# A minibinder against a DUF4065 domain-containing protein

We begin with a 64-residue minibinder of three helices and its target, a DUF4065 domain-containing protein.

The target sequence: MSDHTYRAIDIAKWFVAWADPEDALTNMKLQKLLYYAQGHHLGSNGKPLFSDSLQAWSHGPVVPAVYHEFKRFGAAPIELDDSDDFTWDRIDDDTSFYLGQVWNTYGGFTAARLRNMTHEEAPWLNAWGEGDLRGSTIAVDDMRSFFAPAAQR

The starting binder: MLTVKQELIKLGKKYGLQEEIPESAVTDEEVRDNAEDLKEDYDEMDISKEDYEEVIELLKEFEK

Backbone model:
């Protein structure tokens, strides 16, 4: 079970479908949720949740393909339609439970607050490199180390 | 006519950096951070040349 590695877009659609209409899940907030979902999965399980890389943008961690998929919404909440082909069974039950916990932890923050949180964390800082390395891949090992439970440190 | 702050908020919304919240809740620091992010990430975000140049000019004015 949990050996399955997803595509980031499938995890992204799960968050969009999970959010209440009043939670205003925007593209950049979605990117931060993907980052924390991947980071905690690496820290707790040693393995990535999704295969896509995260990049360090000035706005914080982003999965570029997911950003561009939902860019059309601007600041508006993302809405899935029939062409997105989302169903709940695309994500297994244990992963859905985990994603719900990520949502409970981070879903109440604004994108701006999440951005500023990532700016104080080693994975983004190391990839960003004082602005010299914008767009660089955030290292999986940095995320695994940073998000590891305190008892494993 | 929009103020400099309101124009920057509008651009931030267009590219998904500024959430739809009451303008009175948007701090000057958030506006500045979003404008800097648009400037730094313009290539990655495919920001239009026109919008990029506008962000540069508005940010200069905002920081007076």
């Amino acid at each position: 079970m949990s050996d399955h590695t997803y595509r980031a877009i499938d995890i992204a659609k799960w968050f969009v479908a999970w959010a209440d209409p009043e939670d205003a899940l925007t593209n950049m907030k979605l990117q931060k949720l993907l980052y924390y979902a991947q980071g905690h999965h690496l820290g707790s399980n040693g393995k990535p949740l999704f295969s896509d890389s995260l990049q360090a943008w000035s706005h914080g961690p982003v999965v570029p393909a997911v950003y561009h998929e939902f860019k059309r919404f601007g600041a508006a909440p993302i809405e899935l339609d029939d062409s997105d082909d989302f169903t709940w069974d695309r994500i297994d039950d244990d992963t859905s439970f985990y994603l719900g916990q990520v949502w409970n932890t981070y879903g109440g923050f604004t994108a701006a607050r999440l951005r500023n949180m990532t700016h104080e964390e080693a994975p983004w800082l190391n990839a960003w490199g004082e602005g010299d390395l914008r767009g660089s891949t955030i290292a999986v090992d940095d995320m695994r180390s940073f998000f590891a439970p305190a008892a494993q440190r | 006519m929009l103020t400099v702050k309101q124009e920057l908020i509008k651009l931030g919304k267009k590219y998904g950096l500024q959430e739809e919240i009451p303008e009175s809740a948007v701090t000057d620091e958030e506006v500045r951070d979003n404008a800097e992010d648009l400037k730094e990430d313009y290539d990655e975000m495919d920001i239009s040349k026109e919008d990029y140049e506008e962000v540069i000019e508005l940010l200069k004015e905002f920081e007076k």

Every structure and binding outcome here was predicted by computer, and none came from an experiment.

The binder's second helix supplied much of the interface. Its Asp33 and Asp37 formed salt bridges with target Arg115, and its Glu40 formed one with target Arg134. Further along, its Asp41, Glu44 and Met45 gathered around the target loop carrying Trp57, Ser58 and His59. From the first helix and the following loop, binder Lys13 and Glu20 rested against target Ala75.

Each variant was made from, and compared with, the best design so far, which I'll call the baseline.

## Beside target Ala75

With Glu20Lys in the binder's loop, predicted affinity sank far below the baseline. Glutamate had leaned on target Ala75, whereas the lysine variant could not be placed reliably. Reversing the charge may have been costly against a site rich in arginines.

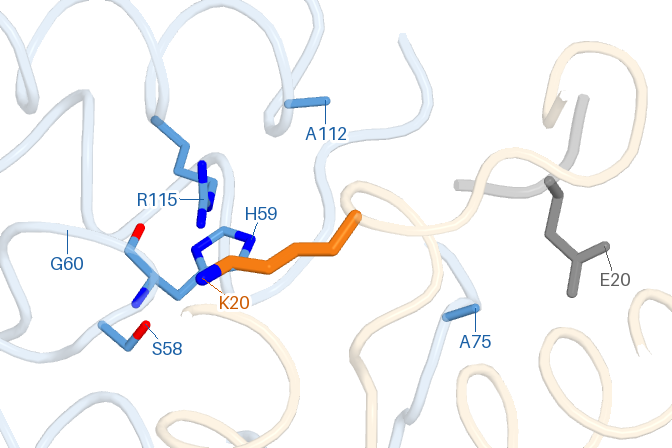
Glu20Lys laid onto the earlier pose near target His59, Ala75 and Arg115, with the old side chain gray, the new one orange and target residues blue. Each close-up shows one of several predicted models, with close polar atoms joined by dashes; the discussion ignores those that don't recur across predictions.

For Glu20Asp, the computed verdict was an equivalent binder, and glutamate stayed. The shorter side chain only grazed target Ala75, suggesting that the negative charge mattered more than close packing.

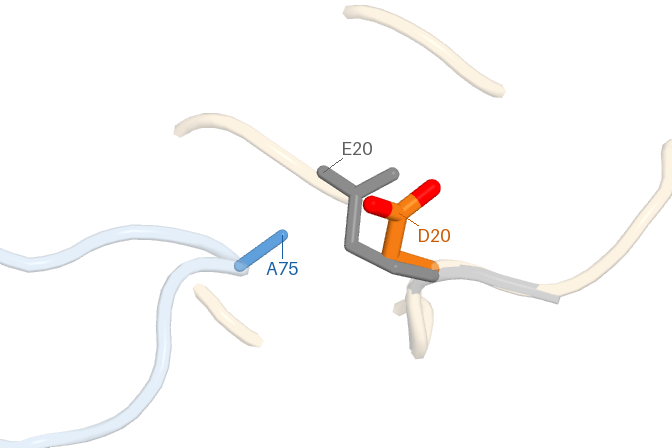
Glu20Asp beside target Ala75.

Lys13Arg, in the first helix, behaved in the model as an improved binder and became the baseline. Arginine kept lysine's packing against target Ala75 and the hydrogen bond between their backbones. Binder Glu20 picked up target Ala76, while binder Asp33 lost its packing against target Arg115. These shifts did not clearly explain the gain.

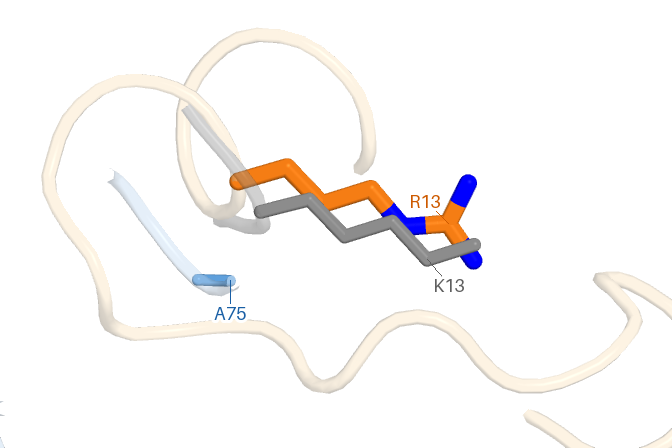
Lys13Arg beside target Ala75.

## Around target Trp57 and His59

Set against the baseline, Glu44Arg in the second helix was predicted to be worse. Arginine retained the contacts with target Trp57, Gly135 and His68, and added Arg134. However, binder Glu40 traded its contact with target Ser58 and a backbone hydrogen bond to Arg134 for packing against Arg134, and binder Asp41 lost its bond to the target's His59 backbone. Disturbing those neighbours may have outweighed the additions.

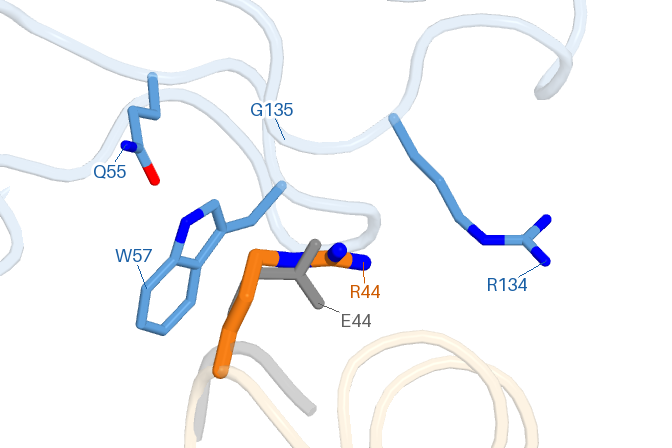
Glu44Arg with target Gln55, Trp57, Arg134 and Gly135.

With Leu17Ala in the loop and Glu63Asn in the third helix, predicted affinity increased, and both were carried forward. Leucine had touched target Met28 and His59; alanine kept only His59. Binder Asp41 gained a hydrogen bond and packing with that histidine, and binder Met45 reached it too. Position 63 had no lasting target contact before or after. Perhaps the smaller alanine let the second helix settle, but neither substitution was tested alone.

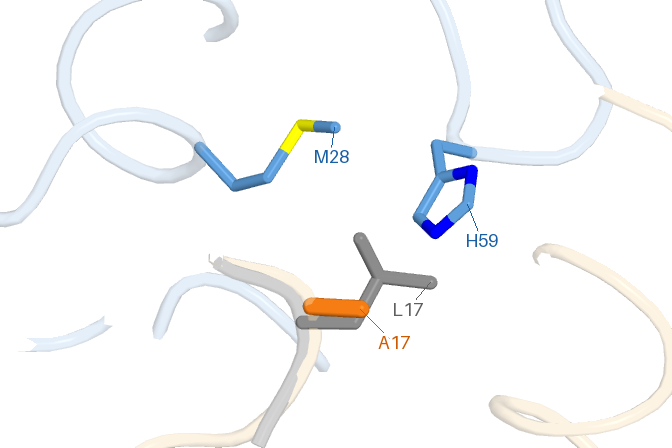
Leu17Ala with target Met28 and His59.

Asn34Asp, in the second helix, raised expected affinity above the baseline and was kept. Neither side chain held a steady contact with the target. Elsewhere, binder Gln18 came to rest against target Ala112 and Arg115, while binder Ala17 left target His59. The benefit may have been indirect, through the loop's repositioning or longer-range attraction to the target's arginines.

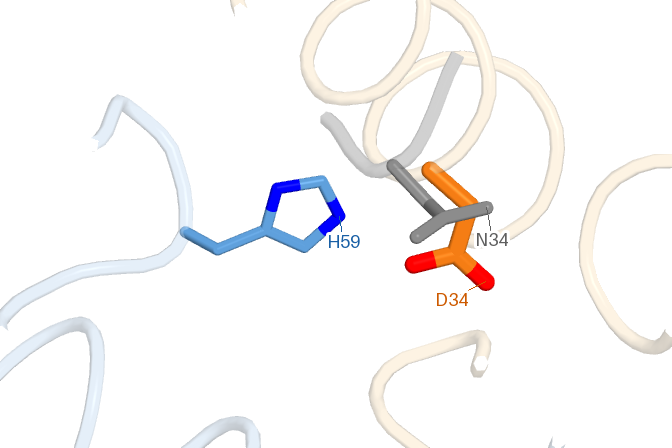
Asn34Asp with target His59.

For Glu44Gln, the computed verdict was a severely impaired binder. Glutamate had lain against target Trp57 and Gly135, with a backbone hydrogen bond to His68; with glutamine, no dependable arrangement emerged. The two are nearly the same size, so shape alone was apparently not enough.

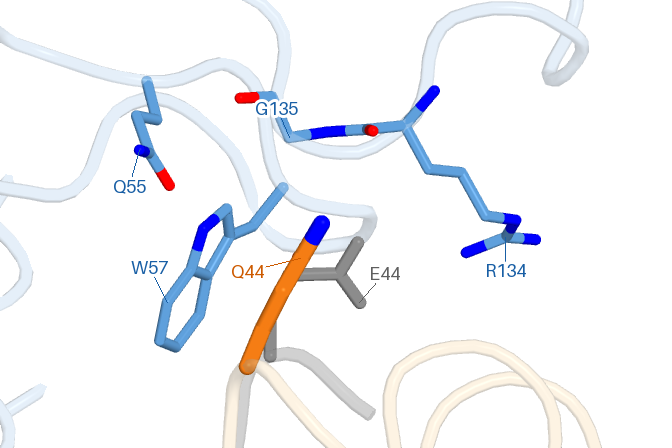
Glu44Gln with target Gln55, Trp57, Arg134 and Gly135.

## The binder's loop and third helix

Glu20Leu behaved in the model as a compromised binder. Leucine settled against target Pro77 instead of Ala75. Binder Ala17 regained target His59, but binder Gln18 lost target Ala112 and Arg115. Taken with lysine and aspartate, this suggested that position 20 preferred an acid, even without a salt bridge.

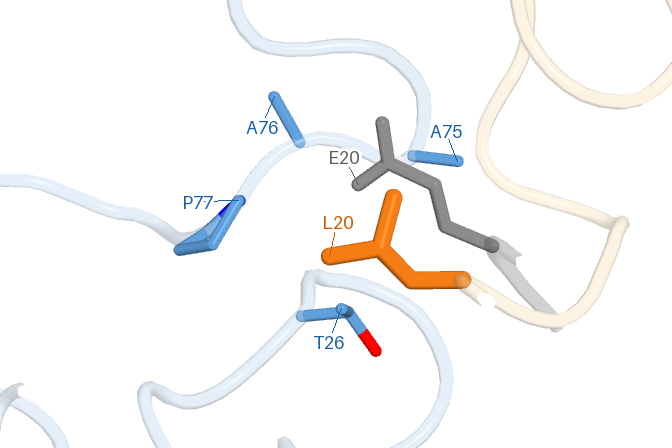
Glu20Leu with target Thr26, Ala75, Ala76 and Pro77.

Compared with the baseline, Glu57Lys in the binder's third helix was predicted to be about equivalent, and it was not kept. Neither residue engaged the target consistently, which probably explained why this charge reversal was tolerated.

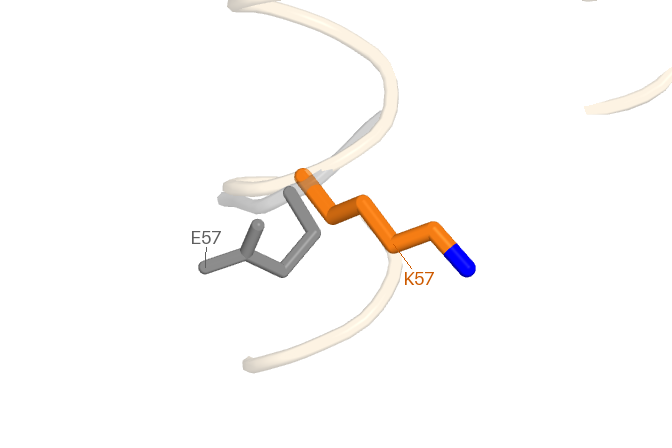
Glu57Lys on the binder, with no target residue close enough to draw.

## The second helix against the target loop

With Asp41Asn, predicted affinity decreased sharply. Aspartate had nestled against target Trp57, Ser58 and His59, hydrogen bonding to the backbone of the latter two and making a further bond to His59. The variant had no trustworthy placement. A carboxylate accepts hydrogen bonds on both oxygens, and turning one into an amide donor, with loss of the charge, plausibly spoiled that network.

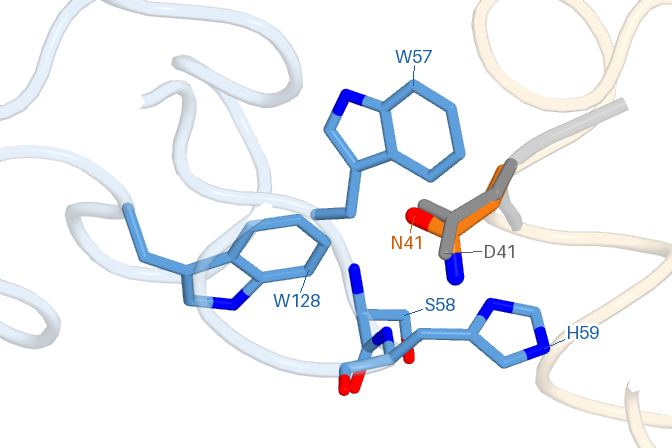
Asp41Asn laid onto the earlier pose, with target Trp57, Ser58, His59 and Trp128.

The Glu44Asp variant's expected affinity fell far below the baseline. Where glutamate had reached target Trp57 and Gly135, aspartate left the binding mode uncertain. The charge was unchanged, so losing one carbon of reach was the likely problem.

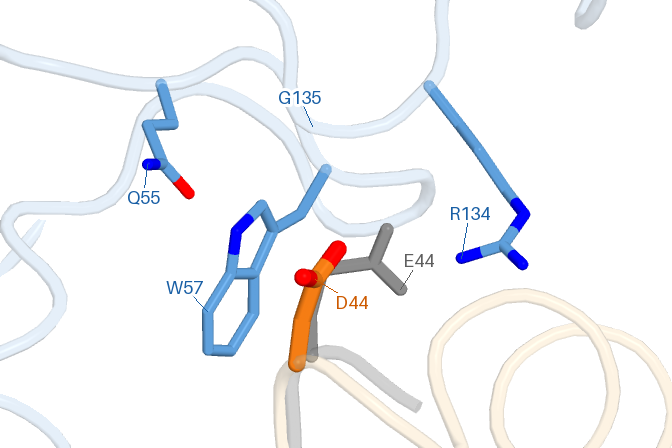
Glu44Asp with target Gln55, Trp57, Arg134 and Gly135.

For Asp37Phe, the modelled verdict was a much poorer binder. The ring lay against target Ser58, His59 and Arg115, but could not replace aspartate's salt bridge to Arg115, and the hydrogen bond to Ser58 now came from the binder's backbone. Although binder Asp41 gained a bond to target Ser58, binder Glu40 lost its salt bridge to target Arg134, and binder Gln18 left target Arg115. Bulk seemed a poor exchange for charge pairing.

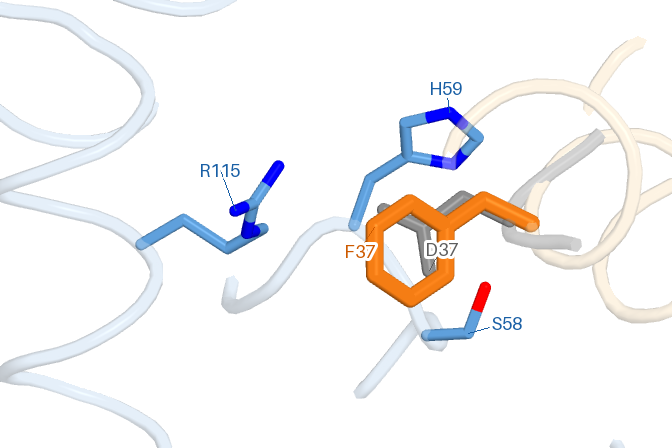
Asp37Phe with target Ser58, His59 and Arg115.

## The turn near target Met28

Gly16Phe behaved in the model as a badly compromised binder. Glycine had only brushed target Met28, Gly74 and Ala75, and with phenylalanine the complex could not be modelled with confidence. The ring may have lacked room, or the binder's loop may have needed backbone angles that glycine adopts easily.

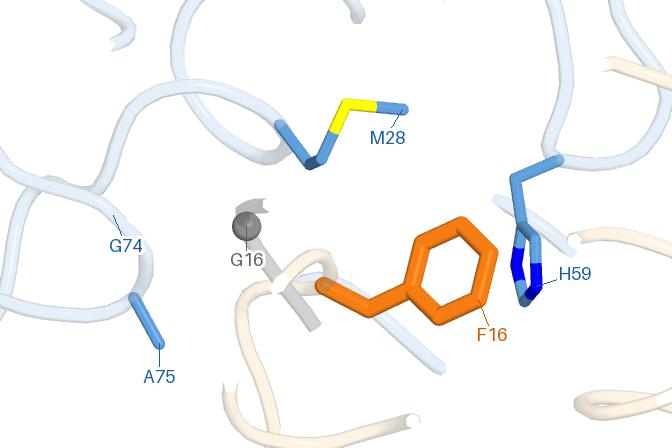
Gly16Phe with target Met28, His59, Gly74 and Ala75.

## Along target Trp57 and Ser58

Against the baseline, Asp41Glu was predicted to be far worse. Aspartate's hydrogen bonds to target Ser58 and His59 gave way to an uncertain complex. Glutamate kept the charge, but its extra carbon probably carried the carboxylate past its partners.

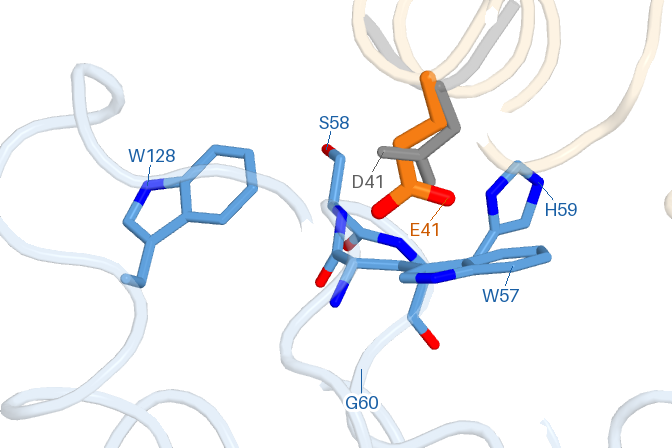
Asp41Glu laid onto the earlier pose, with target Trp57, Ser58, His59 and Gly60.

With Ala25Glu and Glu44Gln together, computed affinity decreased steeply. Binder Ala25, in the loop, had made no regular target contact, whereas Glu44 had met target Trp57 and Gly135. No reliable pose resulted. Glu44Gln alone had already caused a large drop, and the added acid did not rescue it.

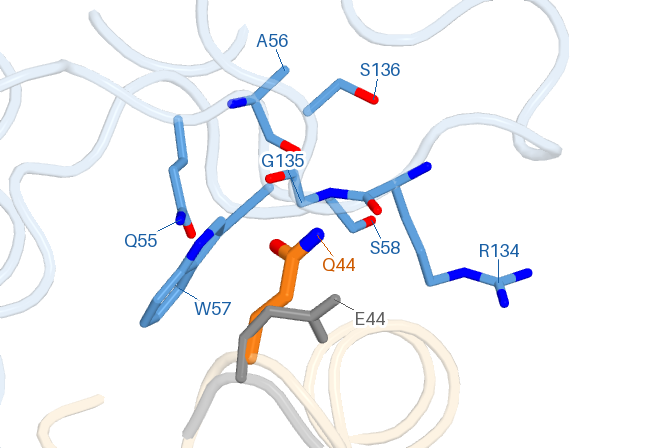
Glu44Gln in this paired variant, laid onto the earlier pose near target Trp57, Arg134 and Gly135.

Pairing Ala35Ser with Glu44Gln sent predicted affinity far below the baseline. Binder Ala35, in the second helix, had no stable target partner, and the variant's contacts could not be established. The change at position 44 could account for the loss, leaving serine's own effect unknown.

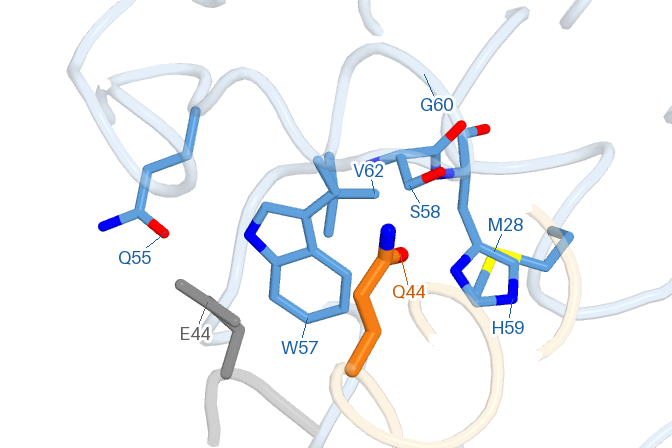
Glu44Gln in this paired variant, laid onto the earlier pose near target Trp57, Ser58 and His59.

For Asp41Ala, the computed verdict was a greatly impaired binder. Alanine's methyl group could not reproduce aspartate's hydrogen bonds to target Ser58 and His59, and no convincing complex emerged. Together with asparagine and glutamate, this pointed to a need for both aspartate's charge and its length.

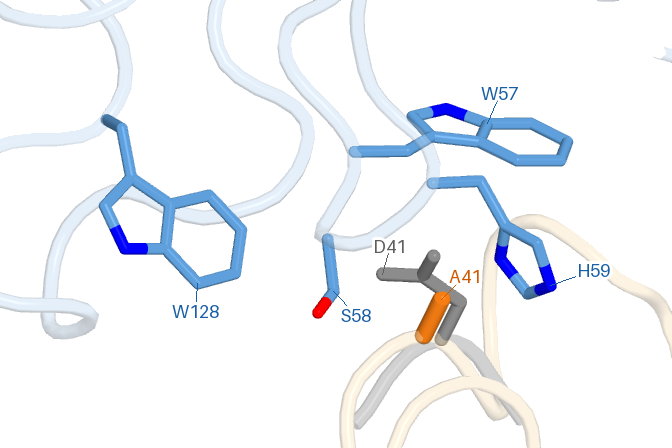
Asp41Ala laid onto the earlier pose, with target Trp57, Ser58, His59 and Trp128.

## The interface as a whole

The best design carried Lys13Arg, Leu17Ala, Asn34Asp and Glu63Asn. It was predicted to bind far better than the starting design, with a confidently modelled interface.

Its sequence: MLTVKQELIKLGRKYGAQEEIPESAVTDEEVRDDAEDLKEDYDEMDISKEDYEEVIELLKEFNK

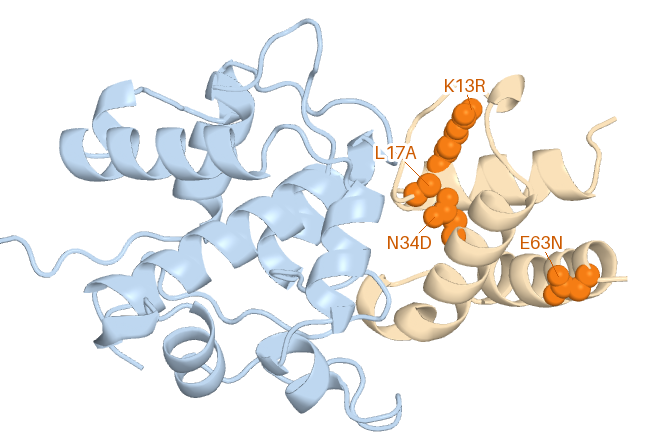
The final complex, with the target pale blue, the binder pale orange and side chains that differ from the start as orange spheres.

So what did this target want? Above all, the predictions favored precisely placed acids on the binder's second helix: Asp41 against the target's Ser58 and His59 backbone, Glu44 reaching target Trp57 and Gly135, and Asp37 pairing with target Arg115. Binder Glu40 paired with target Arg134, and binder Met45 lay against target Trp57, His59 and Tyr67, though neither position was varied.

Around that core of the binder, they favored arginine over lysine at 13, glycine over phenylalanine at 16, an acid at 20, aspartate at 34, and alanine at 17 together with asparagine at 63.

They disfavored lysine or leucine at 20, phenylalanine at 37, and every replacement tried at 41 and 44. Looking conservative was no protection: at 44, glutamine and aspartate both cost more than arginine, an ordering that charge alone could not explain. Against this target loop, the predictions favored preserving both the length and the chemistry of those two acids.